# Substitutions in an antibody Fv against HycH

The target is the formate hydrogenlyase maturation protein HycH from Gammaproteobacteria.

Target sequence: MADQVFFYRLSRKFVDEQFDVPEEAKEVMYYSLAIGHHLGIVDCLSADLVCPLTGYRDWVAKLPEGSEARRKMEGFLTFGEITVYREHCHMLACAFDRLRKAQGVLDEQQLGWTDTFMDQLTALYNDPHMYLMVRSR

Starting Fv, with each chain numbered sequentially: VH: EVQLVQSGAEVKKPGESLKISCKGSGYRFTYYYIGWVRQMPGKGLEWMGMIIPSNSETYYSEKFKVQVTISADKSISTAYLQWSSLKASDTAMYYCARQGRNILIPFGYWGQGTLVTVSS VL: DIVMTQTPLSLSVTPGQPASISCRSSQSLVDSDGYTGLHWYLQKPGQSPQLLIYEASNRYSGVPDRFSGSGSGTDFTLKISRVEAEDVGVYYCMQSTNNIYTFGQGTKVEIK

Modelled complex:
């Protein structure tokens, strides 16, 4: 496993529109297209959320054991990649909202990751063309 | 911090046009919808409609559907509420509100309001 | 548009006593994913509205635990276990189950 976890926000609209692809984004774009993902050109340049792998593991372990949210997020640890679509947003938002409200459970760094992740979920929920891809690079 | 700052109070005559604004700051403007809420003097809150800035989709209350236009300019993080021809019954306080931090919260942040007075 | 009906429209409460406000919708507020799009707002005199309760029963950050929400389907209740002077204002329920939202008429809460 790499040392970091990257949360990319992607758009299916990329397939329907012509965009100039920055040179630094070409490898991410080609890899994502090869595995059947669609890219928004802006989303290829940087991840909206980046956290250390050890931090991600500890953060996910705070979700209730056996919960759907925990199984979804643990999928990255097992397979090196997960994709979050609109149908996952409400379940994930509910789970992380409960964690955020639980006194003394999340540290300040994890609260920041939770806030950023929930912002991404909101963007996905409002725009059906968008999805997240969580990757090690 | 998240802030919604609305344009100043307006005094207008019936038949005049008007465009009021709501500028969002402290967040990624295209991630969250902006809604507009009317409050007539001494009356309750009325949802007018909303816009999703990322794709310009708009939704309107049936009551306001043909009376106002909601728009946004993503380049300056600003949403608008617009009338082509004001009526005296448009006299009210108008609030913009942003969707909350997560999808569970429809209006978590509110502007300060813009008072519109329409008198003959 | 879904009609939201609040009762009572006005409420005078002795400080320290409980208060209860009902909200009824013209159709179920349970969305296609099984979640309830019912929320409660308070507008204090001279202020913008502020969120109290989201999704029927979840307290928003910073809201005192004397506020609680309950209900499902079409019938919802906001309770204040012990009313304080700072709780004066107009309370609104609002639904967000579809892309068209609606407010209730409001309930004015005053201190006796």
């Amino acid at each position: 496993m790499a040392d970091q976890v990257f949360f990319y926000r992607l758009s299916r609209k990329f397939v329907d529109e012509q965009f100039d692809v920055p040179e630094e984004a070409k490898e991410v774009m080609y890899y994502s297209l090869a595995i059947g993902h669609h890219l928004g050109i802006v989303d290829c340049l940087s991840a909206d959320l980046v956290c250390p792998l050890t931090g991600y593991r500890d953060w996910v372990a705070k979700l209730p054991e056996g919960s759907e949210a925990r199984r979804k997020m643990e999928g990255f640890l097992t397979f090196g990649e997960i994709t979050v679509y609109r149908e996952h947003c409400h379940m994930l938002a509910c789970a992380f909202d409960r964690l955020r409200k639980a006194q003394g459970v999340l540290d300040e760094q994890q609260l920041g990751w939770t806030d950023t992740f929930m912002d991404q979920l909101t963007a996905l929920y409002n725009d059906p063309h968008m999805y997240l891809m969580v990757r090690s690079r | 911090e998240v802030q919604l700052v609305q344009s100043g109070a307006e005094v207008k005559k019936p038949g005049e046009s008007l465009k009021i604004s709501c500028k969002g700051s402290g967040y990624r403007f295209t991630y969250y919808y902006i809604g507009w809420v009317r409050q007539m003097p001494g009356k309750g809150l009325e949802w007018m409609g909303m816009i999703i800035p990322s794709n310009s989709e708009t939704y309107y209350s049936e009551k306001f559907k043909v009376q106002v236009t909601i728009s946004a300019d993503k380049s300056i993080s600003t949403a608008y509420l617009q009338w082509s021809s004001l009526k005296a019954s448009d006299t009210a306080m108008y609030y913009c509100a942003r969707q909350g931090r997560n999808i569970l919260i429809p209006f978590g942040y509110w502007g300060q309001g813009t008072l519109v007075t329409v008198s003959s | 548009d879904i009609v939201m009906t609040q009762t009572p429209l006005s409420l005078s409460v002795t400080p320290g006593q409980p208060a209860s406000i009902s909200c009824r919708s013209s159709q179920s507020l349970v969305d296609s994913d099984g979640y309830t799009g019912l929320h409660w707002y308070l507008q204090k005199p001279g202020q913008s509205p502020q969120l109290l309760i989201y999704e029927a029963s979840n307290r928003y950050s910073g809201v005192p635990d004397r506020f609680s929400g309950s209900g499902s389907g079409t019938d919802f209740t906001l309770k204040i276990s012990r009313v304080e002077a700072e709780d004066v204002g107009v309370y609104y329920c609002m639904q967000s189950t579809n892309n068209i939202y609606t407010f209730g008429q409001g309930t004015k809460v005053e201190i006796k």

All structures and effects on binding described here are computed, not measured.

## VH serine 54 to tyrosine, VH arginine 101 to lysine and VL tyrosine 54 to histidine

Together, these substitutions are predicted to impair binding severely. In the starting design, VH Ser54 in CDR-H2 grazes the target's Asp127, VH Arg101 in CDR-H3 forms a salt bridge with its Asp115, and framework VL Tyr54 hydrogen-bonds to its Asp97. The variant cannot be placed reliably on the target, and no single substitution can be blamed. The starting Fv remains the working design.

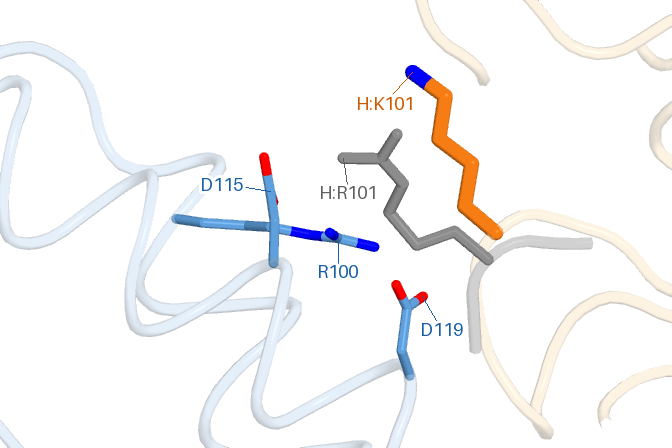
VH arginine 101 to lysine, with the old side chain in gray, the new one in orange and target Arg100, Asp115 and Asp119 in blue. Dashes in these pictures mark polar contacts in a single prediction; the text counts only contacts that most of the models share.

## VH arginine 101 to leucine

Leucine here is predicted to be deleterious. Although the arginine lies near the target's like-charged Arg100, it packs against and pairs with target Asp115, while its backbone hydrogen-bonds to target Thr122. Leucine cannot form that ion pair, which may account for the loss, though there is no dependable model of this complex to check. Arginine stays.

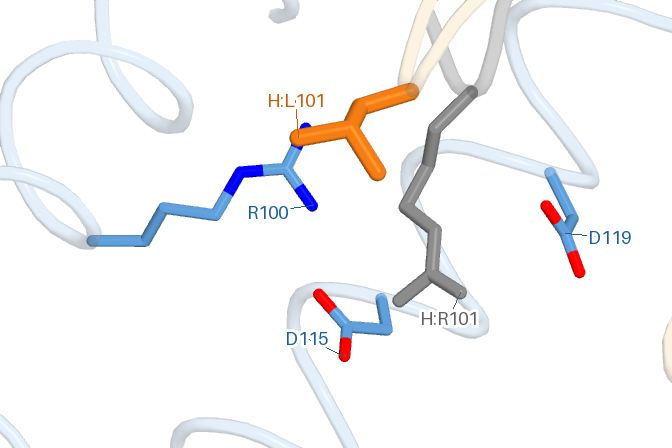
VH arginine 101 to leucine, beside target Arg100, Asp115 and Asp119.

## VH isoleucine 103 to threonine

This substitution is predicted to impair binding greatly and is dropped. VH Ile103 reaches from CDR-H3 into a patch formed by the target's Cys89, His90, Ala93, Thr122 and Tyr125. Threonine keeps the branched shape but is smaller and carries a hydroxyl, which is costly to bury without a partner. The variant has no trustworthy pose, so a preference for nonpolar packing here is an inference.

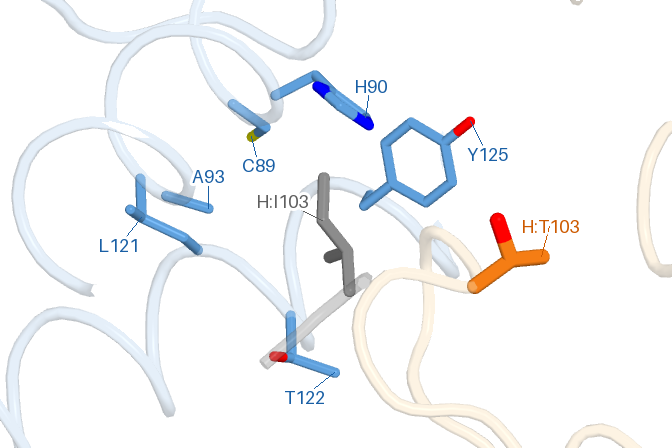
VH isoleucine 103 to threonine, overlaid on the earlier design's pose among target Cys89, His90, Ala93, Thr122 and Tyr125.

## VH tyrosine 32 to histidine

The predicted effect of this CDR-H1 substitution is neutral. Histidine reproduces the tyrosine's hydrogen bond to target Asp119 and its packing against that residue and target Thr122, so one polar ring apparently stands in for another. The backbone hydrogen bond from VH Arg101 to target Thr122 disappears without an evident net cost. The working design keeps tyrosine.

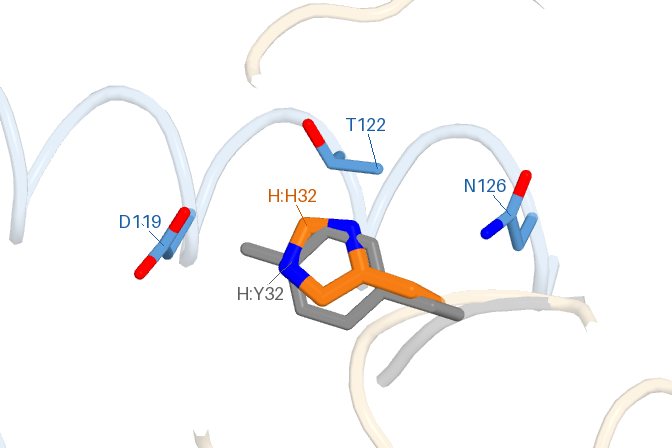
VH tyrosine 32 to histidine, with target Asp119, Thr122 and Asn126.

## VH arginine 101 to phenylalanine

Phenylalanine is predicted to impair binding and is not retained. Its ring rests against the target's Arg100, but the salt bridge to target Asp115 and the backbone hydrogen bond to target Thr122 are gone. Taken with the leucine result, this suggests that removing a like-charge encounter does not repay the loss of arginine's polar interactions.

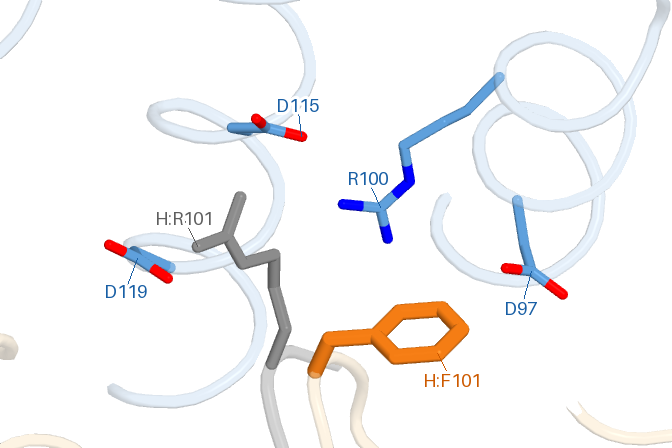
VH arginine 101 to phenylalanine, near target Asp97, Arg100, Asp115 and Asp119.

## VH tyrosine 31 to phenylalanine

Removing this CDR-H1 hydroxyl is predicted to improve binding. The tyrosine hydrogen-bonds to the target's Arg9 and Asp48. Phenylalanine gives up those bonds, yet still packs against target Arg9, Asp119 and Ala123 and keeps the backbone hydrogen bond to target Asn126. VH Arg28 also now lies near the like charge of target Arg9.

The contacts alone do not explain the gain. One possibility is that the hydroxyl's bonds fail to repay the cost of stripping away its water. VH Phe31 enters the working design.

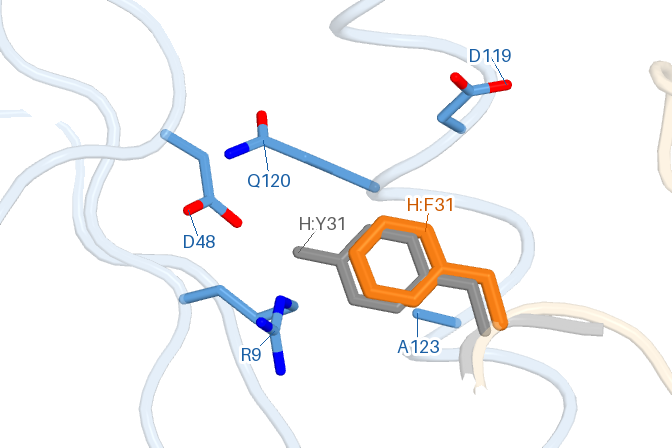
VH tyrosine 31 to phenylalanine, among target Arg9, Asp48, Asp119, Gln120 and Ala123.

## VH arginine 28 to lysine

This exchange is predicted to be neutral. The arginine, in CDR-H1, forms a salt bridge with target Asp48 while sitting close to target Arg9, whereas lysine only brushes the aspartate. Losing an attraction and a repulsion together may roughly cancel. The working design is unchanged.

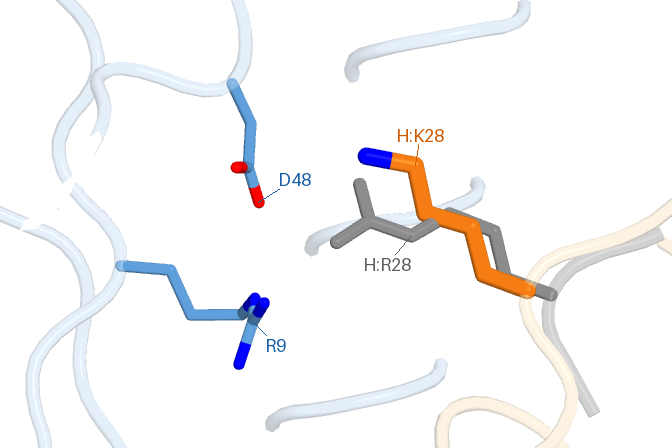
VH arginine 28 to lysine, beside target Arg9 and Asp48.

## VH tyrosine 33 to isoleucine

Predicted binding is essentially unchanged with isoleucine at this CDR-H1 position. The tyrosine makes only glancing contact with the target's Asn126, and isoleucine packs against it. A closer fit to this polar side chain seems to be worth little by itself, and the design is not taken forward.

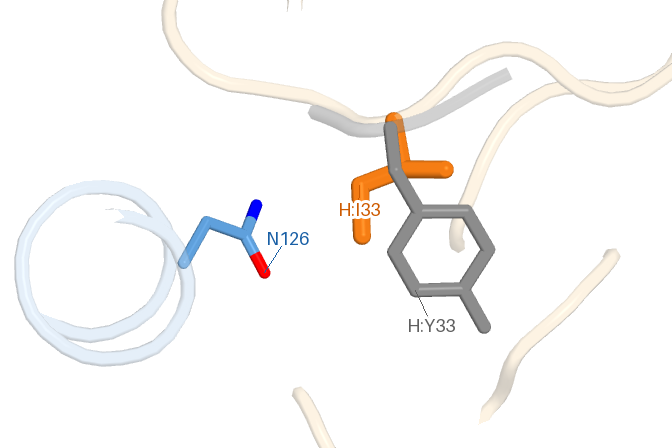
VH tyrosine 33 to isoleucine, next to target Asn126.

## VH tyrosine 32 to valine

Valine is predicted to be neutral, so tyrosine stays. The hydrogen bond to target Asp119 and the packing against target Thr122 give way to marginal contact with target Thr122 and Asn126. Since histidine preserves the interactions and valine sheds them with much the same result, they probably contribute little net stability.

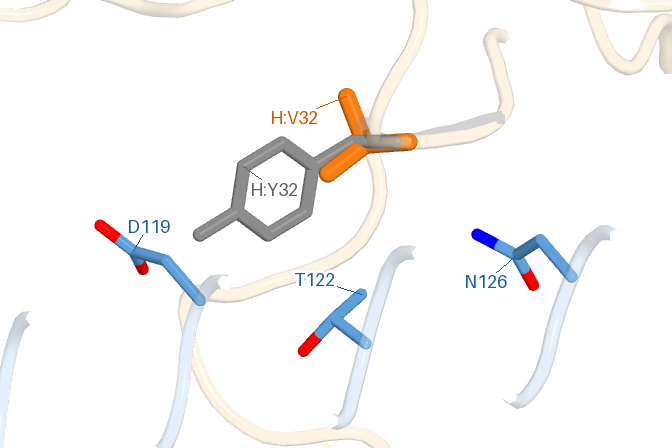
VH tyrosine 32 to valine, with target Asp119, Thr122 and Asn126.

## VH isoleucine 103 to tyrosine

The larger side chain is predicted to be deleterious. Tyrosine still packs against the target's Cys89, His90, Ala93 and Tyr125, and it adds hydrogen bonds to the side chain and backbone of that histidine. Packing against target Thr122 is replaced by a backbone hydrogen bond, and neighboring VH Asn102 loses its hydrogen bond to target Asp97. A bulky polar ring may fit this patch poorly enough to unsettle the loop, despite the added bonds. Isoleucine is kept.

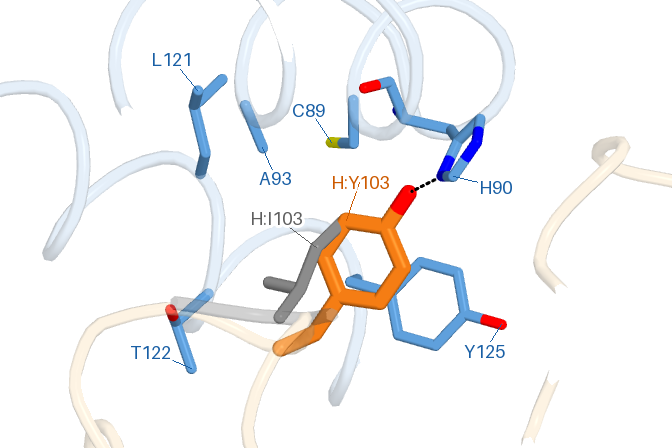
VH isoleucine 103 to tyrosine, among target Cys89, His90, Ala93, Thr122 and Tyr125.

## VH isoleucine 105 to glutamate

Glutamate at this CDR-H3 position is predicted to be beneficial and joins the working design. The isoleucine has no persistent contact with the target, and the glutamate lies near target Asp97, which would ordinarily be repulsive. The contacts therefore leave the improvement unexplained. An effect on the loop's solvation or conformation is conceivable, but speculative.

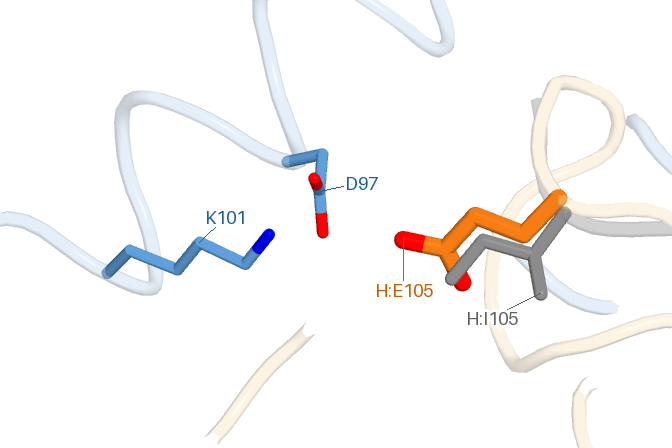
VH isoleucine 105 to glutamate, with target Asp97 and Lys101.

## VH asparagine 102 to lysine

This substitution is predicted to be strongly deleterious. The asparagine, in CDR-H3, hydrogen-bonds to the target's Asp97 and packs against both that residue and target Met118. Lysine retains only the packing against the aspartate and forms no salt bridge. Its long side chain presumably cannot put the charge where it would be useful, so asparagine stays.

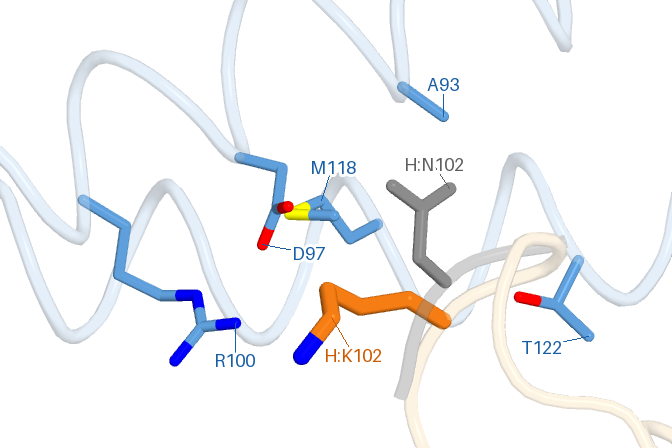
VH asparagine 102 to lysine, near target Ala93, Asp97, Arg100, Met118 and Thr122.

## VH arginine 28 to lysine, tyrosine 33 to isoleucine and isoleucine 103 to proline

In combination, these substitutions are predicted to improve binding, and all three pass into the working design. VH Lys28 gives up both the salt bridge to target Asp48 and the proximity to target Arg9, while VH Ile33 packs against target Asn126. VH Pro103 holds on to the target's Ala93, Thr122 and Tyr125 but no longer packs against its Cys89 or His90. Elsewhere, VH Phe31 gains packing with target Gln120, and VH Asn102 loses its packing with target Asp97.

The first two substitutions are each predicted to be neutral in an earlier background, which makes it tempting to credit proline with stiffening CDR-H3 in a suitable shape. Proline is never tested alone, however, so the gain belongs to the combination.

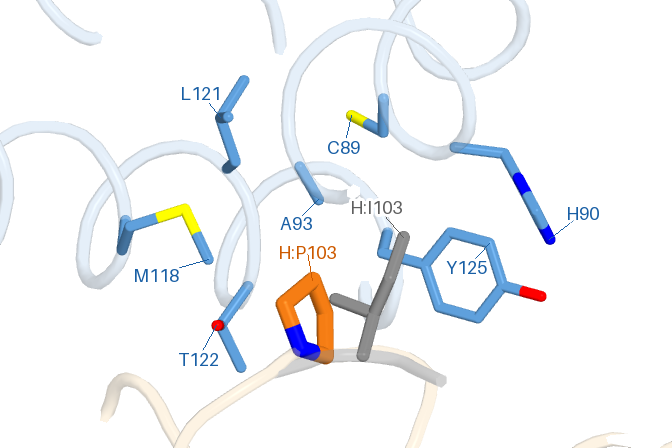
VH isoleucine 103 to proline, among target Cys89, His90, Ala93, Thr122 and Tyr125.

## VH phenylalanine 31 to tyrosine, isoleucine 33 to tryptophan and arginine 101 to asparagine

This set is predicted to impair binding and is set aside. VH Tyr31 regains hydrogen bonds to target Arg9 and Asp48 but loses the packing against target Gln120. VH Trp33 only skims target Asn126, and VH Ile52 stops packing against it too. In the working design, VH Arg101 now makes just a backbone hydrogen bond to target Arg100, which asparagine preserves. The result agrees with the earlier preference for VH Phe31, although the three effects cannot be separated.

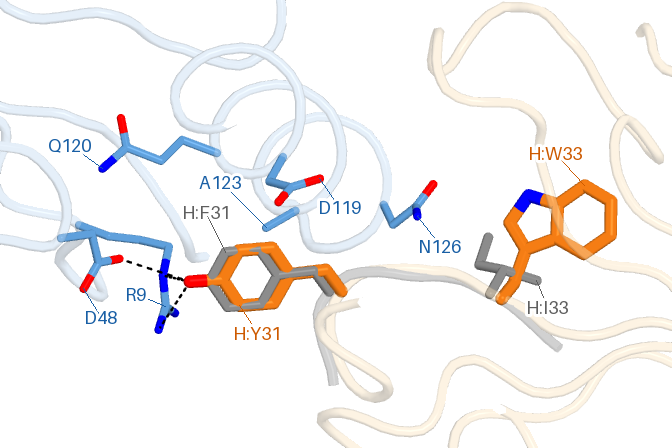
VH phenylalanine 31 to tyrosine and isoleucine 33 to tryptophan, with target Arg9, Asp48, Gln120 and Asn126.

## VH isoleucine 33 to glutamine, glutamine 99 to tyrosine and asparagine 102 to serine

The net effect is predicted to be neutral. VH Gln33 packs against target Asn126 and adds a backbone hydrogen bond to it. In CDR-H3, VH Tyr99 trades a hydrogen bond to that same residue for packing across the target's Thr122, Tyr125 and Asn126. VH Ser102 stays against target Met118 and gains a backbone hydrogen bond to target Thr122.

The Fv also shifts. VH Lys28 pairs with target Asp48 while approaching target Arg9, and VH Ile52 meets target Asp127. Meanwhile, VH Phe31 loses its packing against target Asp119 and Gln120 and its backbone bond to target Asn126. Gains and losses appear to balance, and the working design stands.

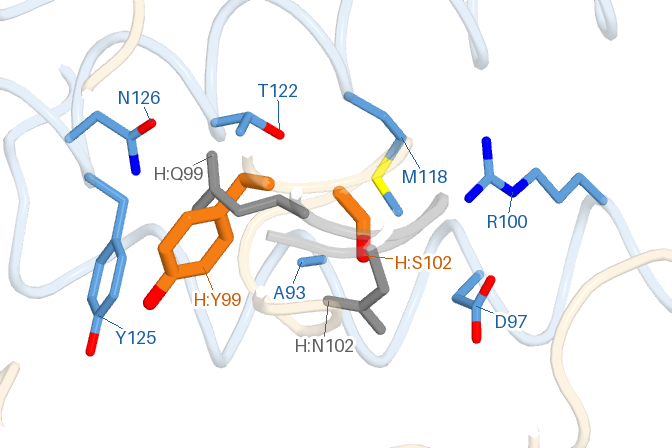
VH asparagine 102 to serine and glutamine 99 to tyrosine, with target Asp97, Met118, Thr122, Tyr125 and Asn126.

## VH isoleucine 33 to leucine, glutamine 99 to leucine and leucine 104 to aspartate

These substitutions are predicted to impair binding severely, and none is kept. In the working design, VH Ile33 and VH Gln99 engage target Asn126, while VH Leu104 in CDR-H3 lies against target His90 and Tyr125. No reliable complex emerges for the variant. Losing the glutamine's hydrogen bond and putting a charge at a packing position are both plausible causes, but neither is isolated.

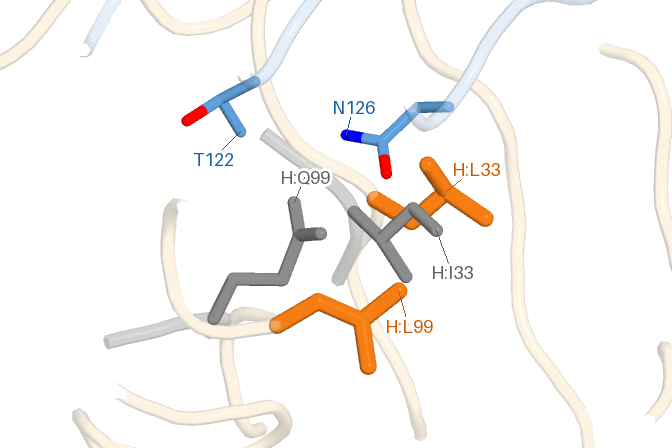
VH glutamine 99 to leucine and isoleucine 33 to leucine, overlaid on the earlier design's pose beside target Thr122 and Asn126.

## The final design

The best design carries five VH substitutions: arginine 28 to lysine, tyrosine 31 to phenylalanine, tyrosine 33 to isoleucine, isoleucine 103 to proline and isoleucine 105 to glutamate. It is predicted to bind far better than the starting Fv, and its interface is modelled with confidence.

Final sequence: VH: EVQLVQSGAEVKKPGESLKISCKGSGYKFTFYIIGWVRQMPGKGLEWMGMIIPSNSETYYSEKFKVQVTISADKSISTAYLQWSSLKASDTAMYYCARQGRNPLEPFGYWGQGTLVTVSS VL: DIVMTQTPLSLSVTPGQPASISCRSSQSLVDSDGYTGLHWYLQKPGQSPQLLIYEASNRYSGVPDRFSGSGSGTDFTLKISRVEAEDVGVYYCMQSTNNIYTFGQGTKVEIK

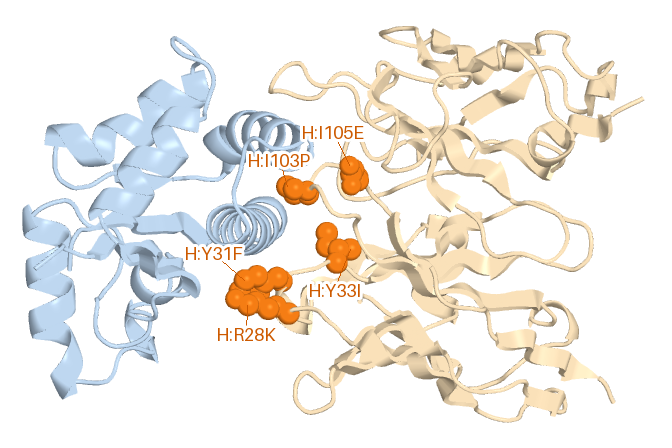
The whole final complex, with the target in pale blue, the Fv in pale orange and the side chains that differ from the start as orange spheres.

## What HycH wants from a binder

The predictions favor an interface carried mainly by CDR-H1 and CDR-H3 against the target's helices. In CDR-H1, they prefer a ring without a hydroxyl at VH position 31, lying against target Arg9, Asp119, Gln120 and Ala123. VH positions 28 and 32 tolerate the replacements tried. Target Asn126 gathers packing from VH Ile33 and Ile52 and hydrogen bonds from VH Gln99 and the VH Phe31 backbone, although another arrangement around it fares about as well. Further hydrogen bonds, untested by substitution, join VH Asn55 to target Asp127 and VL Glu55 to target His90.

In CDR-H3, the predictions favor arginine over a hydrophobic residue at VH position 101, a small polar side chain at 102, and glutamate over isoleucine at 105. VH position 103 suits a compact nonpolar residue against target Ala93, Thr122 and Tyr125, either isoleucine or, in the best combination, proline. VH Leu104 extends that packing to target His90, and its only replacement, aspartate, comes in a strongly disfavored combination.

The predictions argue against threonine or tyrosine at VH position 103 and against lysine at VH position 102. They also caution against choosing a side chain merely for an extra hydrogen bond or a nearby opposite charge, since on this surface fit appears to matter more.